Biochemist: What is the target, and what is the starting design?

Structural biologist: The target is a ribonuclease P protein component from Nitrosomonas, and the binder is an antibody Fv. All the structures and binding changes here are computed, with nothing measured at the bench.

Target: MNFKCQLSGDLLQIYTKPNGLGYARLGLIVSKKFERHATRRNRIKRILRETFRRKRGGDKIKEMDWLIRLRRPMIKSESKGLVTEMQLLMLELSDVTINN

Starting Fv: VH: QVQLPESGPRLVKPSETLSLTCSVSGESVNARFTKWTWIRQHPGKGLEWIGNIYPEGIPFYSPSLKTRLTISIDTSKNQFYLRLNSATAADTAVYYCARATRVGESSSMHLPFMDVWGQGTTVTVSS VL: DIVMTQSPLSLPVTPGEPASISCRSSQSLDIFGVPADLDWYLQKPGQSPQLLIYLGSNRASGVPDRFSGSGSGTYFTLKISRVEAEDVGVYYCMQDYESPPTFGQGTKVEIK

Numbering is sequential along each chain. Heavy and light chain residues carry H: and L:, and target residues have no prefix.

The heavy chain lies against an acidic helix bearing E85, E92 and D95, and reaches the strand and loop from Q6 to L11. CDR-L1 covers a largely hydrophobic patch formed by F3, Y15, I29 and L67, while CDR-L3 meets the basic residues K33, R69, R71 and R72. This design is our first template.

Biochemist: What happens with H:R32K in CDR-H1 and H:L111F in CDR-H3?

Structural biologist: The variant is predicted to bind about as tightly, so the template stays. H:R32 forms salt bridges with E92 and D95, whereas the shorter lysine finds no steady partner. H:L111 lies along Q6, L7 and S8, and phenylalanine keeps only L7. A new salt bridge between H:K66 and E78 may offset those losses.

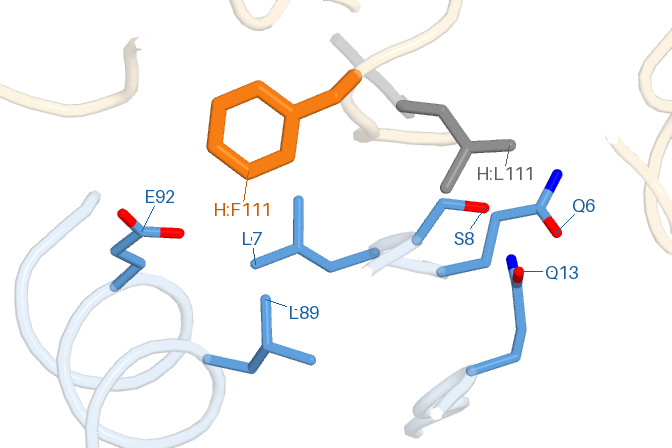
H:L111F near Q6, L7, S8, Q13, L89 and E92, with the old side chain gray, the new one orange and target residues blue. Dashes in these pictures mark polar contacts in a single prediction; the discussion ignores those that don't recur across predictions.

Biochemist: And H:F60V in CDR-H2 with H:L111Y?

Structural biologist: That is expected to be a much weaker binder. No reliable pose emerges, so the new contacts are unknown. Valine may be too small to replace the H:F60 ring against D10 and L11, but the tyrosine could also contribute.

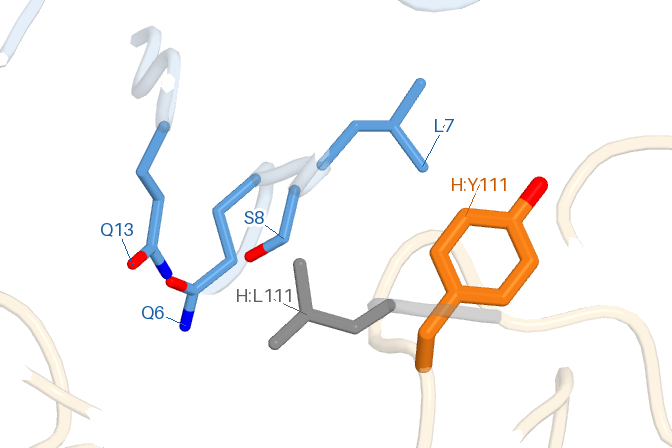
H:L111Y beside target Q6, L7, S8 and Q13.

Biochemist: What about H:P112N alone, in CDR-H3?

Structural biologist: It is predicted to bind more tightly and becomes the template. Proline only grazes S8, and its side chain cannot form hydrogen bonds. Asparagine's amide bonds to S8 and to the backbone of G9, which probably explains the gain.

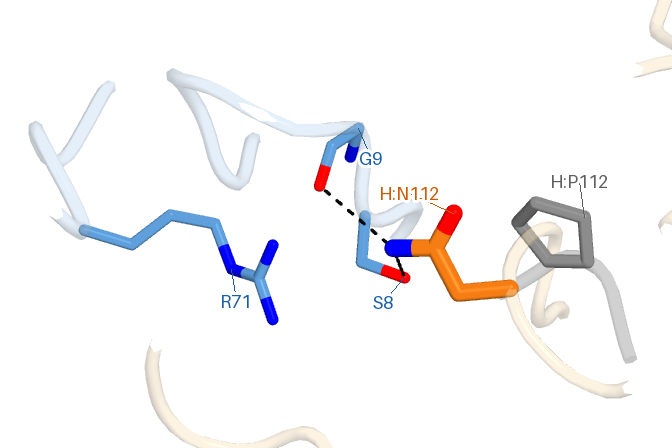
H:P112N near S8, G9 and R71, with the old binder laid onto the new pose.

Biochemist: How does H:K35Q in CDR-H1 fare with L:I31F in CDR-L1?

Structural biologist: This variant is predicted to bind much more weakly. In the template, H:K35 makes a salt bridge with D10. Neutral glutamine bonds to the S8 backbone instead, and the hydrogen bond from H:N52 to D10 disappears too. L:F31 keeps isoleucine's contacts with Y15 and R69 and adds I29 and L67, although L:F32 loses its backbone bond to F3. I suspect the loosened hold on D10, but the swaps aren't separated here.

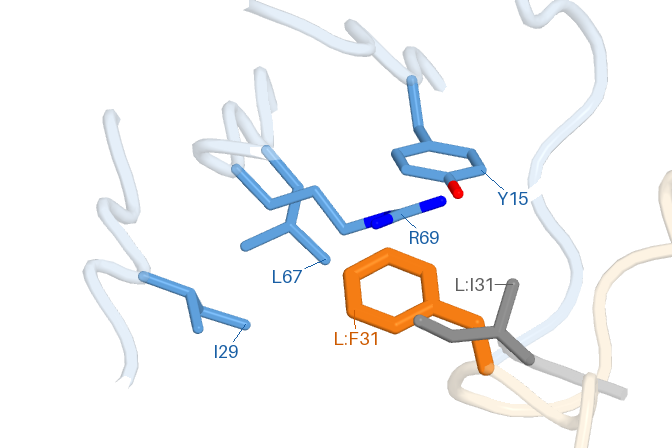
L:I31F among target Y15, I29, L67 and R69.

Biochemist: Does L:Y97F in CDR-L3 change anything?

Structural biologist: Predicted binding is essentially unchanged, and the template stays. Both residues hydrogen-bond to R69 through their own backbone, so the hydroxyl seems dispensable. Elsewhere, H:H110 gains packing on L7 and V96, while H:R102 loses its salt bridge with E92.

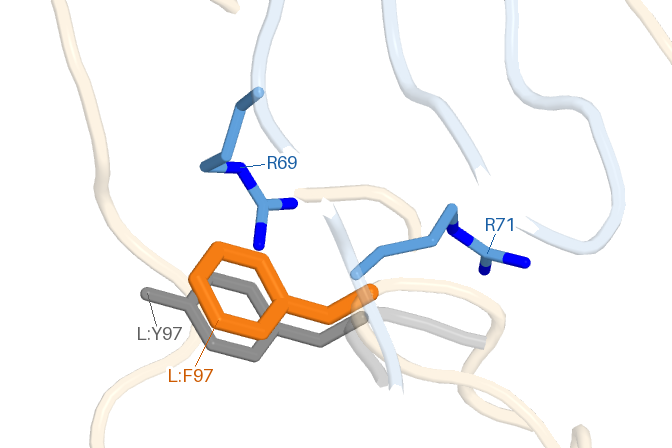
L:Y97F beside target R69 and R71.

Biochemist: Suppose H:K35Q and L:I31F come with H:I58L in CDR-H2.

Structural biologist: The trio is expected to be a weaker binder than the template, though less severely so than the pair. Glutamine again trades D10 for the S8 backbone, and L:F31 again spreads across the strands. H:I58 touches G81 and T84 on the helix, whereas leucine touches T84 and E85. As the only difference from the pair, leucine appears to soften the loss.

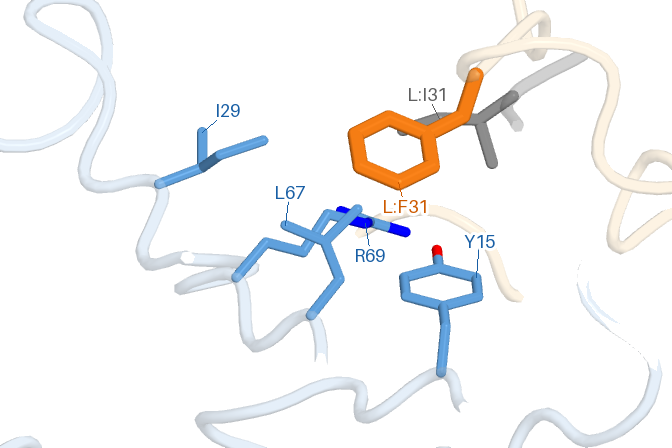
L:I31F against Y15, I29, L67 and R69 in the triple variant.

Biochemist: What about H:F33A in CDR-H1, L:F32L in CDR-L1 and L:E98Q in CDR-L3?

Structural biologist: Together they are predicted to bind more weakly. The pose shifts, and H:K35 and H:N52 let go of D10. H:F33 packs against L91 and E92, while alanine offers just a backbone hydrogen bond to E92. L:F32 covers the hydrophobic patch, but leucine has no stable contact in this pose. L:Q98 still rests on F34, yet lacks the charge for glutamate's salt bridge with K33. No single swap can be blamed.

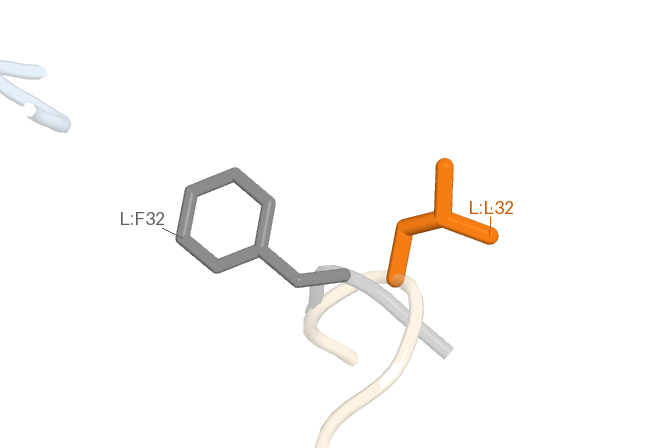
L:F32L, with the old binder laid onto the new pose and no target residue near enough to draw.

Biochemist: And H:K35H with H:Y54R in CDR-H2?

Structural biologist: A much weaker binder is expected. Histidine, shorter than lysine and mostly neutral, gives up the D10 salt bridge and only brushes S8. H:Y54 hydrogen-bonds to E85 and packs on E85 and L88, whereas arginine pairs with E92 in a shifted pose. That new charge pair apparently cannot repay what is lost.

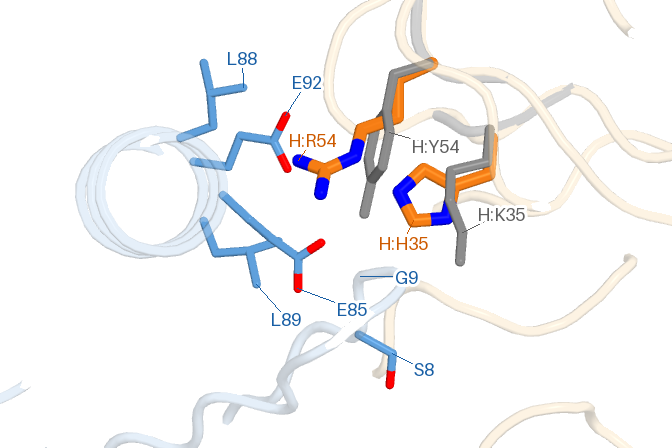
H:Y54R and H:K35H near S8, G9, E85, L88, L89 and E92, with the old binder laid onto the new pose.

Biochemist: How about H:F33K with H:Y54M?

Structural biologist: This pair is predicted to bind far more weakly. Position 33 moves from L91 and E92 to D95 and V96, and methionine barely reaches E92, leaving tyrosine's contacts with E85 and L88 behind. The pose shifts, breaking the D10 salt bridge and bringing H:E56 near the like-charged E92. The rings may help hold the heavy chain in register along the helix.

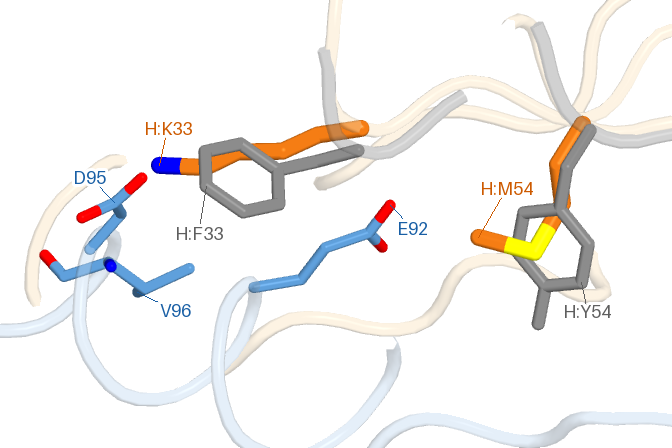
H:F33K and H:Y54M near E92, D95 and V96, with the old binder laid onto the new pose.

Biochemist: What does H:A100H in CDR-H3 do alongside L:I31F and L:Y97F?

Structural biologist: The combination is expected to be a stronger binder, and all three swaps enter the template. L:F31 extends from Y15 and R69 to I29 and L67, and L:F97 now packs on R69 while keeping its backbone bond. Neither alanine nor histidine at H:100 has a steady target contact. Fuller coverage of the hydrophobic strands is a plausible cause, though the credit is shared. It also strengthens the suspicion that H:K35Q was the problem in the earlier L:I31F variants.

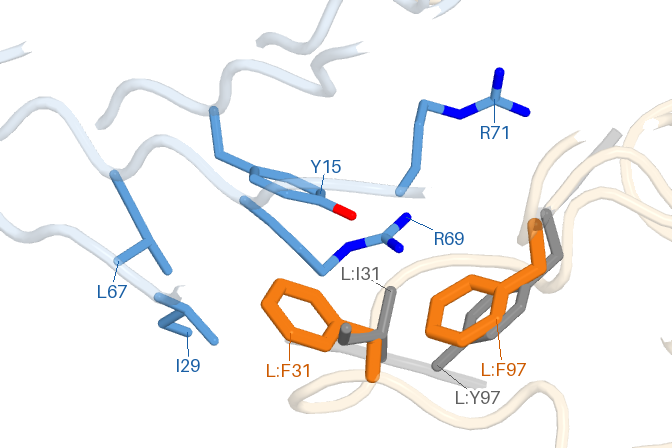
L:I31F and L:Y97F against Y15, I29, L67, R69 and R71.

Biochemist: What about H:F33D by itself?

Structural biologist: It is predicted to bind much more weakly. The ring packs on E92, and aspartate puts a negative charge beside that same glutamate. Repulsion and the loss of a broad nonpolar surface probably both matter.

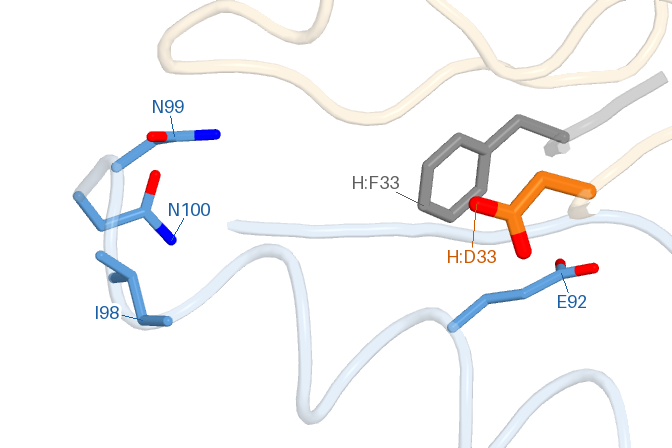
H:F33D near target E92, I98, N99 and N100.

Biochemist: And H:F60R alone?

Structural biologist: The variant is expected to be a far weaker binder, with no dependable pose. H:F60 sits against D10, L11 and E85, bridging the loop and the helix. Those acids might seem to invite arginine, but I infer that the ring's shape and packing matter more than charge here.

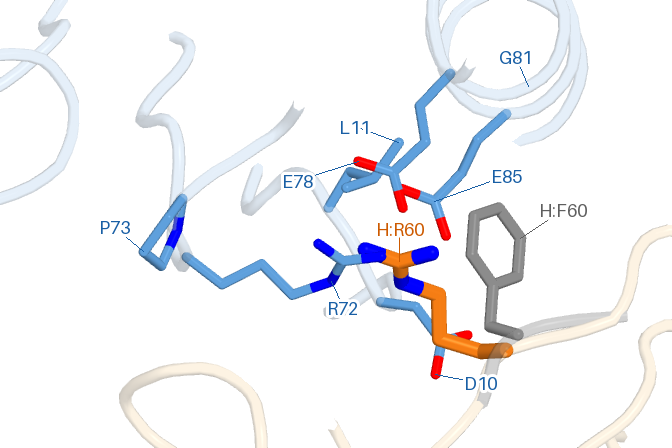
H:F60R laid onto the template's pose, near D10, L11, R72, P73, E78, G81 and E85.

Biochemist: What comes of pairing H:I58L with L:F32L?

Structural biologist: The pair is predicted to bind more tightly and becomes the template. H:L58 adds E85 to isoleucine's contact with T84. In the outgoing template, L:F32 touches M1 and L67, whereas leucine settles against F3, Y15 and L67. It may fit better beside the bulky L:F31, which was absent when it failed to make contact earlier. Either swap could supply the gain.

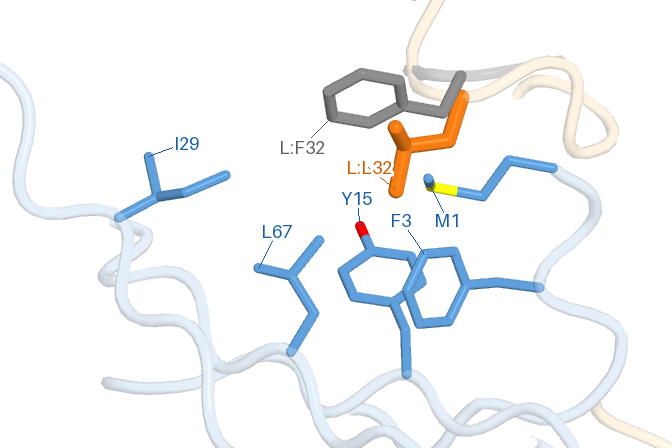
L:F32L among target M1, F3, Y15, I29 and L67.

Biochemist: How do H:F33A, H:K35Q and the CDR-H3 swap H:M109R fare?

Structural biologist: This variant is expected to be a weaker binder. Alanine scarcely reaches E92, where the ring packs on both E92 and V96. Glutamine loses the D10 salt bridge, only skimming S8 and G9, and H:N52 releases D10, although L:S99 picks it up. H:M109 has no steady contact by now, and arginine merely brushes K4 and Q6, so it probably offers little compensation.

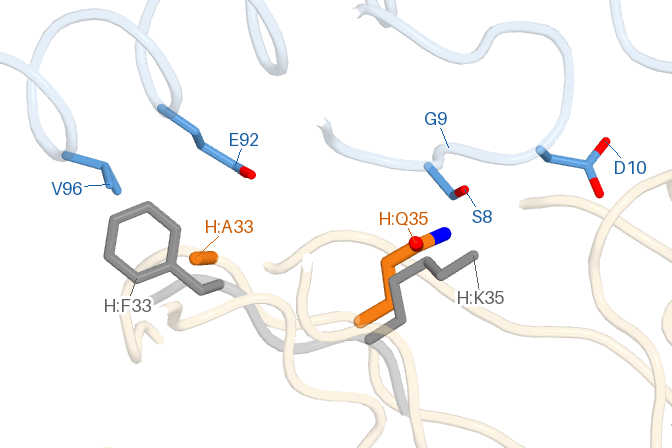
H:F33A and H:K35Q near S8, G9, D10, E92 and V96.

Biochemist: And H:F60L with L:V34D in CDR-L1 and L:E98T?

Structural biologist: They are predicted to bind much more weakly, and no trustworthy pose forms. The swaps remove the ring against D10, L11 and E85, put a charge where L:V34 lightly touches F3, Q6 and Y15, and remove the acid paired with K33. Any of these could hurt.

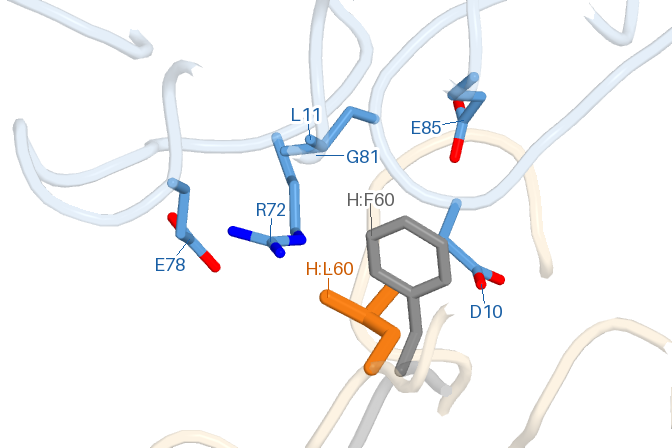
H:F60L near target D10, L11, R72, E78, G81 and E85.

Biochemist: Which design comes out best overall?

Structural biologist: The one carrying H:I58L, H:A100H, H:P112N, L:I31F, L:F32L and L:Y97F. It is predicted to bind much more tightly than the starting design, with a confidently modelled interface.

Final Fv: VH: QVQLPESGPRLVKPSETLSLTCSVSGESVNARFTKWTWIRQHPGKGLEWIGNIYPEGLPFYSPSLKTRLTISIDTSKNQFYLRLNSATAADTAVYYCARHTRVGESSSMHLNFMDVWGQGTTVTVSS VL: DIVMTQSPLSLPVTPGEPASISCRSSQSLDFLGVPADLDWYLQKPGQSPQLLIYLGSNRASGVPDRFSGSGSGTYFTLKISRVEAEDVGVYYCMQDFESPPTFGQGTKVEIK

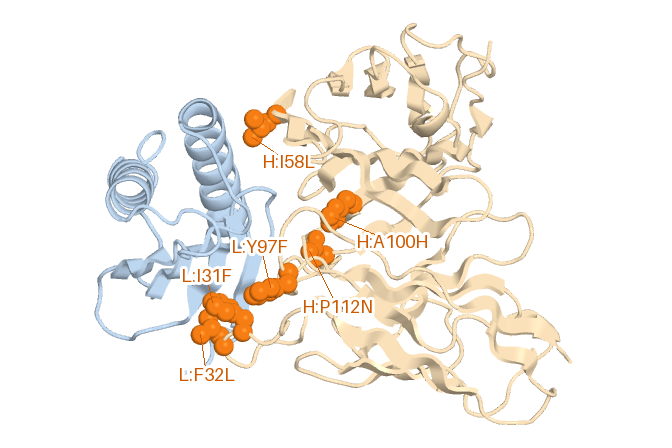
The final complex, with the target pale blue, the binder pale orange and side chains that differ from the start as orange spheres.

Biochemist: So what does this target want from a binder?

Structural biologist: Around S8 to L11, the predictions favor asparagine at H:112 for hydrogen bonding, lysine at H:35 with H:N52 to hold D10, and phenylalanine at H:60. Along the helix, they favor rings at H:33 and H:54 and leucine at H:58. On the hydrophobic patch, they favor phenylalanine at L:31 beside leucine at L:32. CDR-L3 keeps its backbone bonds to R69 and R71, with the acids L:D96 and L:E98 facing R71 and K33, and either ring serves at L:97.

They argue against an acid at H:33 and against assuming that an acidic surface rewards any added positive charge. Every variant replacing H:F33, H:K35, H:Y54 or H:F60 is predicted to bind more weakly, though only H:F33D and H:F60R show this in isolation.